# Designing a nanobody against a BLUF domain protein

The target is the activator of photopigment and puc with BLUF domain protein, from Alphaproteobacteria.

Target sequence: MKQILYASVSSRTDGHPVDIFALLEQSRHNNAIDGITGLLWTDGHRFLQVIEGDDTAADACFARIRADDRHTAIVVILERPVQRREFGYWAMAHKTRHEMADVHDHRIRRMMENAAEDVRAPFLELISTREVA

Starting nanobody, numbered sequentially: EVQLLESGGGLVQPGGSLRLSCAASGRIANFIAMAWFRQAPGKERELVSEIAINGIINYADSVKGRFTISRDNSKNTLYLQMNSLKPEDTAVYYCNAFPVRPRRLYNYWGQGTLVTVSS

Here is the predicted structure of the unmutated complex.
């Protein structure tokens, strides 16, 4: 069993966000069939995802992700073996630009509670508003 | 740690031009993306343009054909050339960077530069 954590950006050139509803619906369906758990964060333009599952299933899922033309500039941040699942299911966090998402942020933080720090830290950077003074 | 400093904002008449610069304190060649966002009073912050590490460029419909994003890795600087400016372009413009380091992803924001387009 392994985890793959990657970041990417939208392939759109027209400024519109990726269709989040279609992405959620397709990903939830496929991941449930393939036994993929994890977390996808997106604001419609940027993506950060960890997938976990059996080595063959995770590799096949990531091959489909690499082939998906809705995003590009894919960078693998972390790929590691795990002895057991650190995520209970697959979920998507859709960040709006509003700061009123505290309930969603708390839920997402709880989903990562059993994940290794190297997996959690990139998501925490994106979920938490961080100002550069 | 990366710091981003925007400059080049100001007051301009409709139809005018401005060039924004964003100086980065770190090397920008390894950033997944750099972008300009803007926020007008009372509105949500919106993407203006983004340039990805592989060279793919994204423009909001409202600025396409008028604005040009570019970067100069040797100067660690992101640019936004804004032509044919309209009152609707009035906003604070923010530089944003999406770098990757080993086992970490960062989302850095500059302090912003004000652009006012007034008749």
């Amino acid at each position: 069993m392994k985890q793959i954590l990657y970041a990417s950006v939208s392939s759109r050139t027209d400024g519109h966000p990726v269709d989040i509803f279609a992405l959620l619906e397709q990903s939830r369906h496929n991941n449930a069939i393939d036994g993929i758990t994890g977390l996808l964060w997106t604001d419609g333009h940027r993506f950060l995802q960890v997938i976990e599952g059996d080595d063959t299933a995770a590799d096949a899922c990531f091959a489909r992700i690499r082939a998906d033309d809705r995003h590009t500039a894919i960078v693998v941040i972390l790929e590691r073996p795990v002895q057991r699942r650190e995520f209970g299911y697959w979920a998507m966090a859709h960040k709006t630009r509003h700061e009123m998402a505290d309930v969603h942020d708390h839920r997402i933080r709880r989903m990562m509670e059993n994940a290794a720090e190297d997996v959690r830290a990139p998501f925490l950077e994106l979920i938490s508003t961080r100002e550069v003074a | 740690e990366v710091q981003l400093l925007e400059s080049g904002g100001g007051l301009v008449q409709p139809g005018g031009s401005l060039r924004l610069s964003c100086a980065a304190s770190g090397r920008i060649a390894n950033f997944i993306a750099m972008a300009w966002f803007r926020q007008a009073p009372g509105k949500e912050r919106e993407l203006v343009s983004e340039i990805a590490i592989n060279g793919i460029i994204n423009y909001a419909d409202s600025v396409k054909g008028r604005f040009t994003i570019s970067r100069d890795n040797s100067k660690n600087t992101l640019y936004l050339q804004m032509n044919s400016l309209k009152p609707e372009d009035t906003a604070v413009y923010y530089c944003n960077a999406f770098p990757v380091r080993p086992r970490r992803l960062y989302n850095y924001w500059g302090q912003g530069t004000l652009v006012t387009v007034s008749s």

All structures and binding effects here are computed; none has been measured.

## Variant 1

Problem: The starting nanobody is the first template. Its CDR2 Asn58 lies against target Arg12 and Thr13 and hydrogen-bonds to the backbone of Asp14 and Gly15; its CDR3 Tyr106 grazes target Glu125. What does N58H/Y106N do?

Solution: It is predicted to bind far worse, with no reliable pose. Histidine may fit this target loop poorly, though either substitution could be responsible.

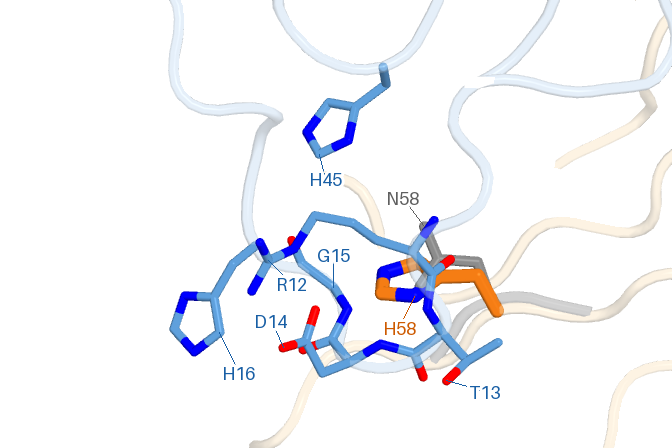
N58H overlaid on the template's pose near target Arg12 to Gly15, with the old side chain gray, the new orange and target residues blue. Here and below, any dashes link polar atoms that lie close in one sampled model; the text counts only contacts that most of the models share.

## Variant 2

Problem: Binder Asn58 holds that loop, while Asn96 in CDR3 hydrogen-bonds to target Arg46. How does N58K/N96L fare?

Solution: A much weaker binder is expected, and its placement is uncertain. Leucine's side chain cannot hydrogen-bond, and lysine may repel target Arg12.

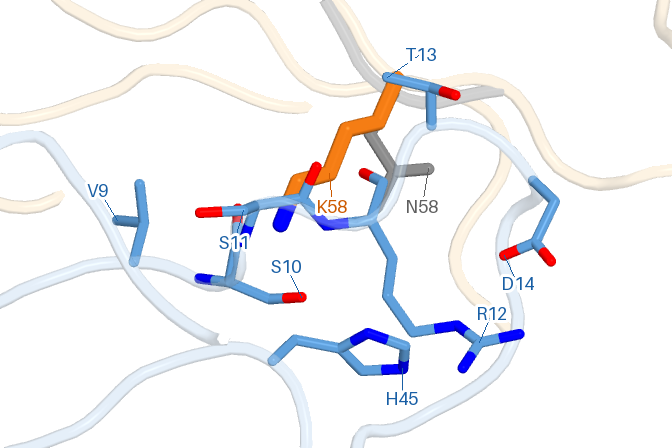
N58K overlaid on the template's pose near target Arg12, Thr13 and Asp14.

## Variant 3

Problem: Binder Ile32 in CDR1 contacts target Ala7 and Val75, and Ile56 in CDR2 contacts target Thr72. What follows from I32Y/I56M?

Solution: The pair is predicted to weaken binding greatly. No dependable pose emerges; tyrosine may be too bulky against the target's strands.

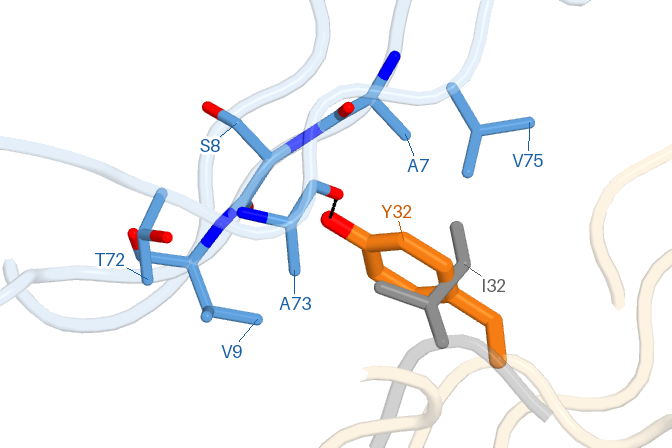
I32Y beside target Ala7 and Val75.

## Variant 4

Problem: Binder Leu105 in CDR3 rests on target Leu48, Pro122 and Leu126. What if it changes along with the loop-binding Asn58, in N58H/L105D?

Solution: This variant is predicted to bind far worse and cannot be placed confidently. Burying aspartate's charge in a hydrophobic patch is probably costly, but N58H may also contribute.

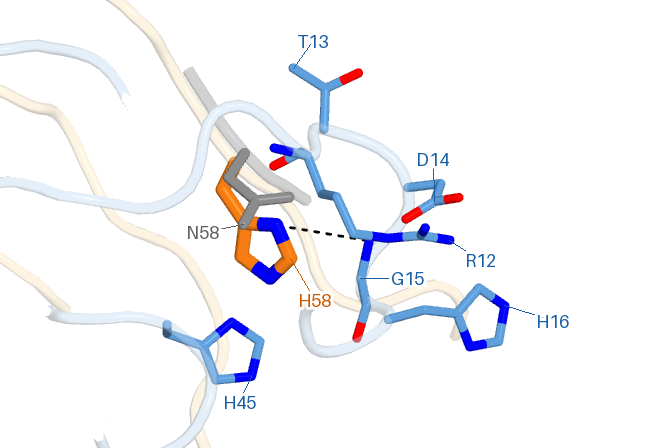
N58H beside target Arg12 to Gly15.

## Variant 5

Problem: In the binder's CDR3, Phe98 contacts target Val9, Arg46 and Leu126, while Arg104 skims target Ile77 and Ala121. How does F98V/R104Y compare?

Solution: It is expected to be a far weaker binder. The pose is unresolved, but valine plausibly leaves much of the ring's space empty.

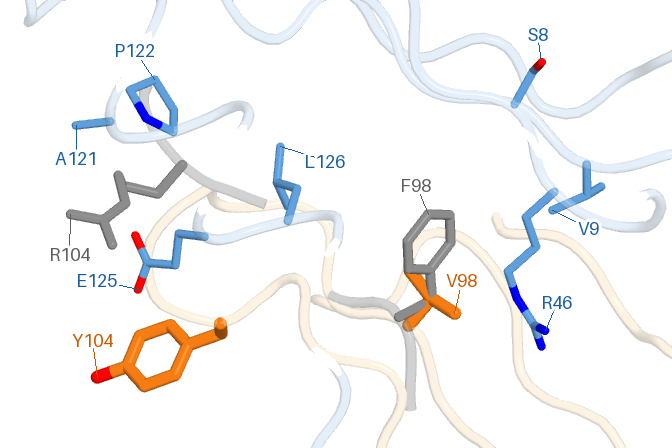
F98V/R104Y near target Val9, Arg46, Ala121 and Leu126.

## Variant 6

Problem: Binder Ile53 in CDR2 brushes target Ala73, and binder Phe98 spans target Val9, Arg46 and Leu126. What does I53S/F98W do?

Solution: It is predicted to bind better and becomes the template. Ser53 stays peripheral, while Trp98 contacts target Ala7, Trp41, Arg46 and Leu126. Binder Arg104 gains a salt bridge to target Asp118, and Asn107 a hydrogen bond to target Thr129. The larger ring may fill the site better, though its effect is not isolated.

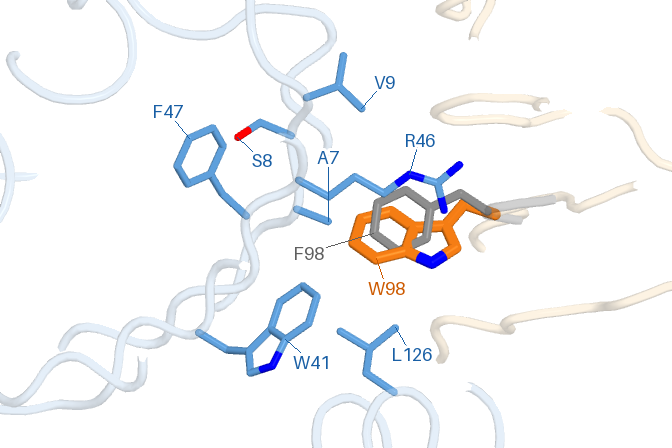
F98W among target Ala7, Trp41, Arg46 and Leu126.

## Variant 7

Problem: In this template, CDR2 Ile57 grazes target Thr13, Asn58 contacts target Thr13 and bonds to Gly15's backbone, and Arg104 pairs with target Asp118. What about I57F/N58L/R104N?

Solution: These substitutions are predicted to weaken binding sharply. Phe57 stays peripheral, Leu58 keeps only the packing, and Asn104 loses the salt bridge. Binder Lys64 also loses its bond to target Thr13's backbone. The missing polar contacts probably explain the drop.

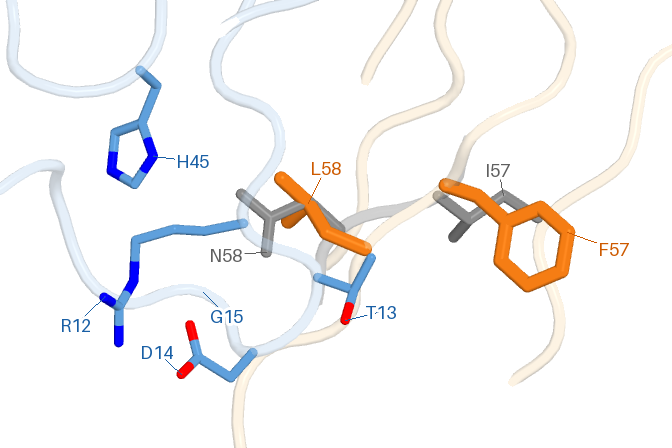
I57F/N58L beside target Thr13 and Gly15.

## Variant 8

Problem: Binder Tyr59 (CDR2) and Arg103 (CDR3) bond backbone to backbone with target Gly15 and Ile77, respectively. Arg103 also touches target Leu78 and pairs with Asp118; Leu105 contacts target Leu48, Ile77, Pro122 and Leu126. How does Y59W/R103Y/L105I fare?

Solution: A weaker binder is expected. Trp59 retains its backbone bond, but Tyr103 keeps only target Leu78, and Ile105 loses target Leu48 and Leu126. Isoleucine's branching may suit this patch less well, and the bonds lost at 103 may add to the cost.

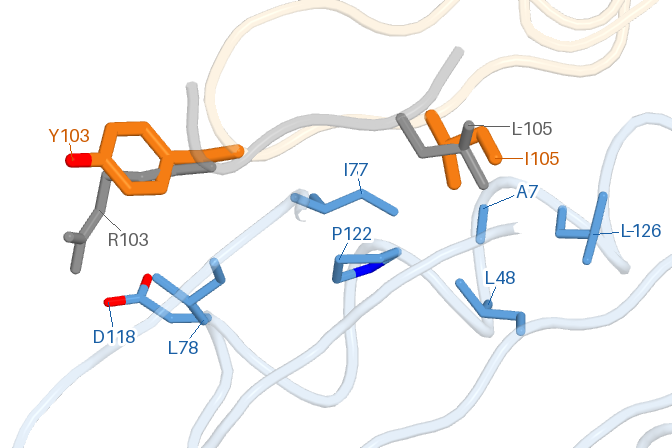
R103Y/L105I near target Leu48, Ile77, Leu78 and Pro122.

## Variant 9

Problem: Binder Trp98 touches target Ala7, Trp41, Arg46 and Leu126; Arg103 engages target Ile77, Leu78 and Asp118. What follows from W98L/R103N?

Solution: Predicted binding is about the same, so the template stays. Leu98 keeps target Arg46 and Leu126, and Asn103 keeps the backbone bond. Both salt bridges to target Asp118 vanish, perhaps offset by new contacts from binder Phe37 and Asn107.

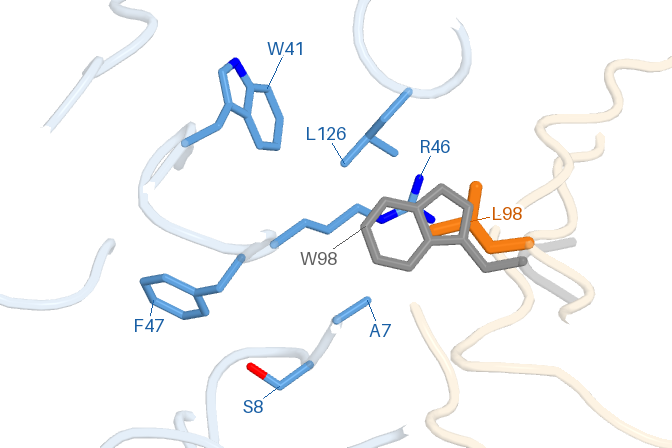
W98L among target Trp41, Arg46 and Leu126.

## Variant 10

Problem: Binder Asn96 hydrogen-bonds to target Arg46, and Val100 in CDR3 rests on target Val75. What does N96Y/V100L do?

Solution: It is predicted to bind far worse. Both contacts persist, and Tyr96 also presses against Arg46, but binder Glu50 loses its salt bridge to that residue and binder Arg103 its backbone bond. The larger side chains may displace their neighbours.

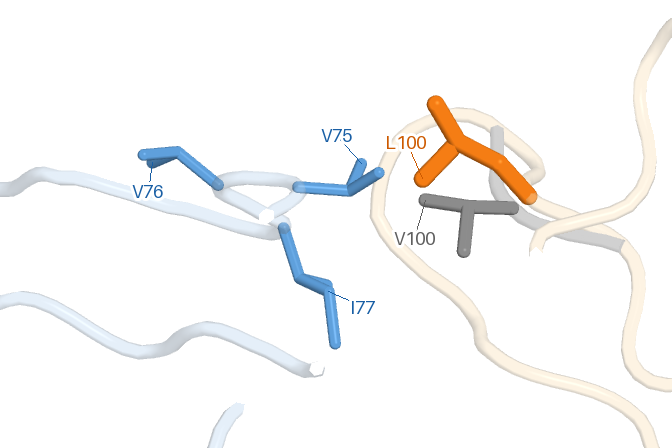
V100L beside target Val75, Val76 and Ile77.

## Variant 11

Problem: Binder Ala33 in CDR1 scarcely reaches target Val9 and Arg46; Asn54 in CDR2 hydrogen-bonds to target Thr72. How does A33V/N54T compare?

Solution: This variant is expected to be a stronger binder and becomes the template. Val33 settles against Val9 and Arg46, while Thr54 keeps the bond and adds contact with target Ala73. These small branched residues probably fill gaps without crowding.

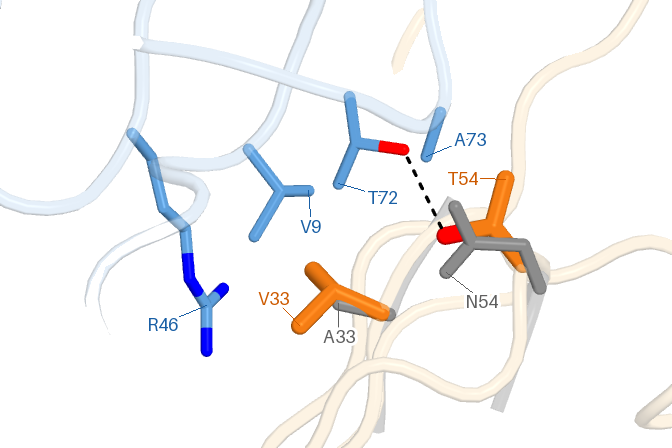
A33V/N54T near target Val9, Arg46, Thr72 and Ala73.

## Variant 12

Problem: Binder Val33 contacts target Val9 and Arg46, Leu105 now touches target Ile77 and Leu126, and Tyr106 grazes target Glu125. What about V33D/L105G/Y106M?

Solution: Much weaker binding is predicted, without a trustworthy pose. Glycine removes a hydrophobic side chain, and aspartate may sit poorly against target Val9 despite the nearby arginine.

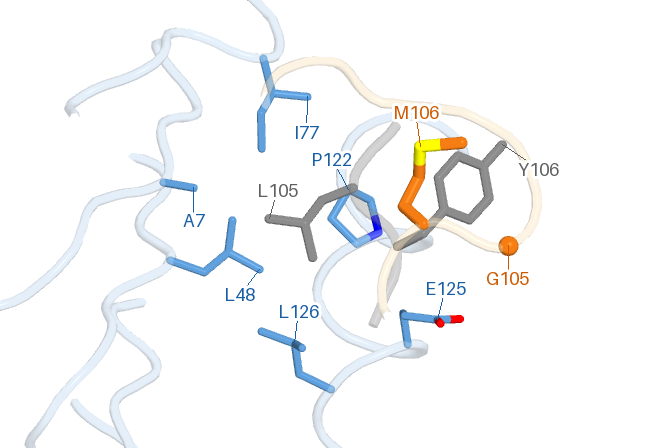
L105G/Y106M overlaid on the template's pose near target Ile77, Glu125 and Leu126.

## Variant 13

Problem: Binder Asn58 bonds to the backbone of target Asp14 and Gly15; Trp98 contacts target Ala7, Trp41, Arg46, Phe47 and Leu126. How does N58L/W98H fare?

Solution: It is predicted to bind far worse, and no convincing pose appears. Leucine cannot supply asparagine's side-chain bonds, and the smaller, more polar histidine probably suits tryptophan's site poorly.

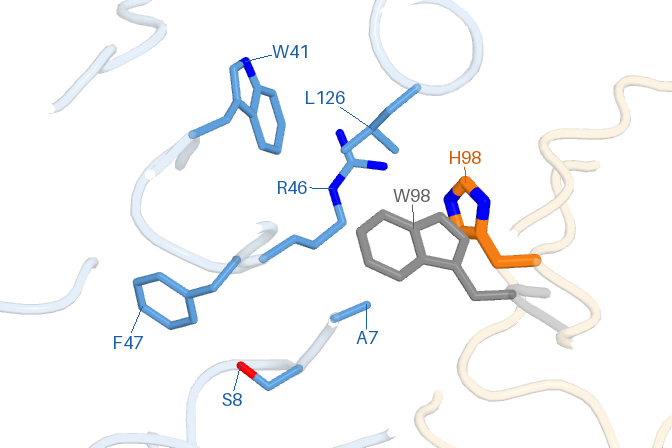
W98H among target Trp41, Arg46, Phe47 and Leu126.

## Variant 14

Problem: Binder Ala29 (CDR1) and Pro99 (CDR3) make no lasting target contact, while Arg103 engages target Ile77, Leu78 and Asp118. What does A29F/P99L/R103N do?

Solution: The combination is predicted to strengthen binding and becomes the template. Phe29 and Leu99 remain unengaged, and Asn103 keeps only the backbone bond, so their contacts do not explain the gain. CDR3 may resettle, since Val100 reaches target Ile77 and Leu105 regains target Leu48 and Pro122.

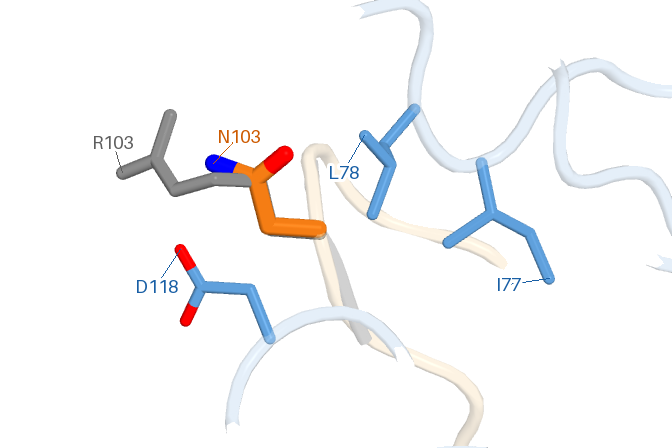
R103N beside target Ile77, Leu78 and Asp118.

## Variant 15

Problem: Binder Ile32 contacts target Ala7 and Val75, Ile57 skims target Arg12 and Thr13, and Asn103 bonds to target Ile77. What follows from I32V/I57Q/N103F?

Solution: Binding is expected to change little, and the template stays. Val32 adds target Ser8 and Val9, Gln57 remains peripheral, and Phe103 keeps the backbone bond while adding target Leu78 and Asp118. Extra contacts apparently need not help.

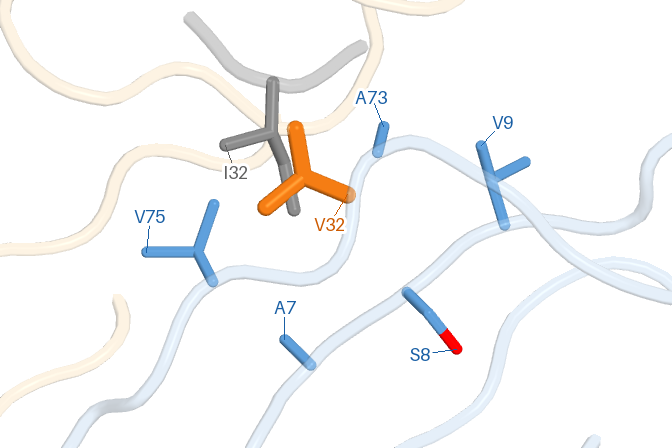
I32V near target Ala7, Ser8, Val9 and Val75.

## Variant 16

Problem: Binder Asn58 and Tyr59 hydrogen-bond to the target loop around Gly15, and Leu105 covers target Leu48, Pro122 and Leu126. How does N58V/Y59R/L105Q compare?

Solution: A weaker binder is expected. Val58 shifts to target His45, Arg59 only brushes target Asp14, and Gln105 contacts target Ile77 and Pro122, bonding to the latter's backbone. That bond probably cannot repay the lost loop bonds and hydrophobic packing.

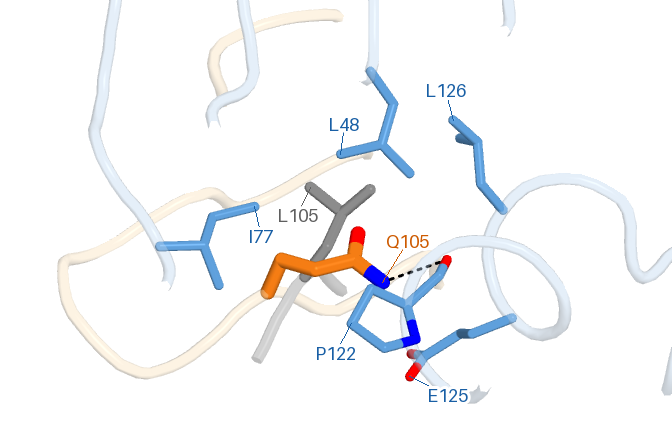
L105Q among target Leu48, Ile77, Pro122 and Leu126.

## What the predictions favor

The best design is variant 14, carrying A29F/A33V/I53S/N54T/F98W/P99L/R103N. It is predicted to bind far better than the start, with a confidently modelled interface.

Final sequence: EVQLLESGGGLVQPGGSLRLSCAASGRIFNFIVMAWFRQAPGKERELVSEIASTGIINYADSVKGRFTISRDNSKNTLYLQMNSLKPEDTAVYYCNAWLVRPNRLYNYWGQGTLVTVSS

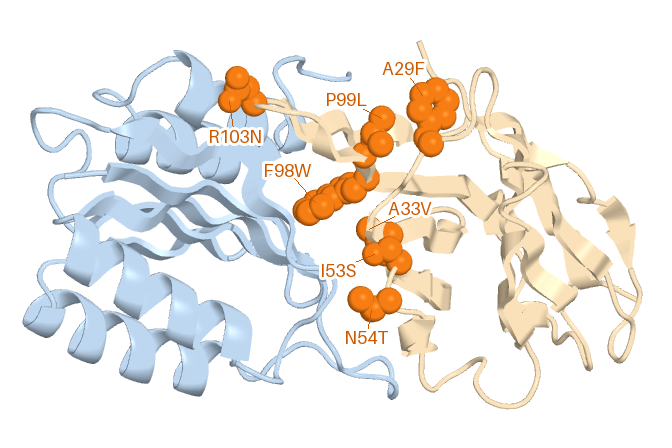
The final complex, with the target pale blue, the binder pale orange and side chains that differ from the start as orange spheres.

Because substitutions always came in groups, individual preferences are inferences. The predictions favor a large hydrophobic residue at binder position 98, tryptophan or possibly leucine, and leucine at 105 against target Leu48, Pro122 and Leu126. Compact hydrophobic residues at binder positions 32, 33 and 100 suit the target's strands.

The favored polar contacts run from binder Asn58 and the backbone of Tyr59 to the target loop around Gly15, from Glu50 and Asn96 to target Arg46, and from Thr54 to target Thr72. At binder position 103, the backbone bond to target Ile77 appears to matter more than charge.

The predictions argue against replacing binder Asn58 or Leu105, adding bulk at 32, 96 or 100, placing aspartate at 33, or putting a small or polar residue at 98.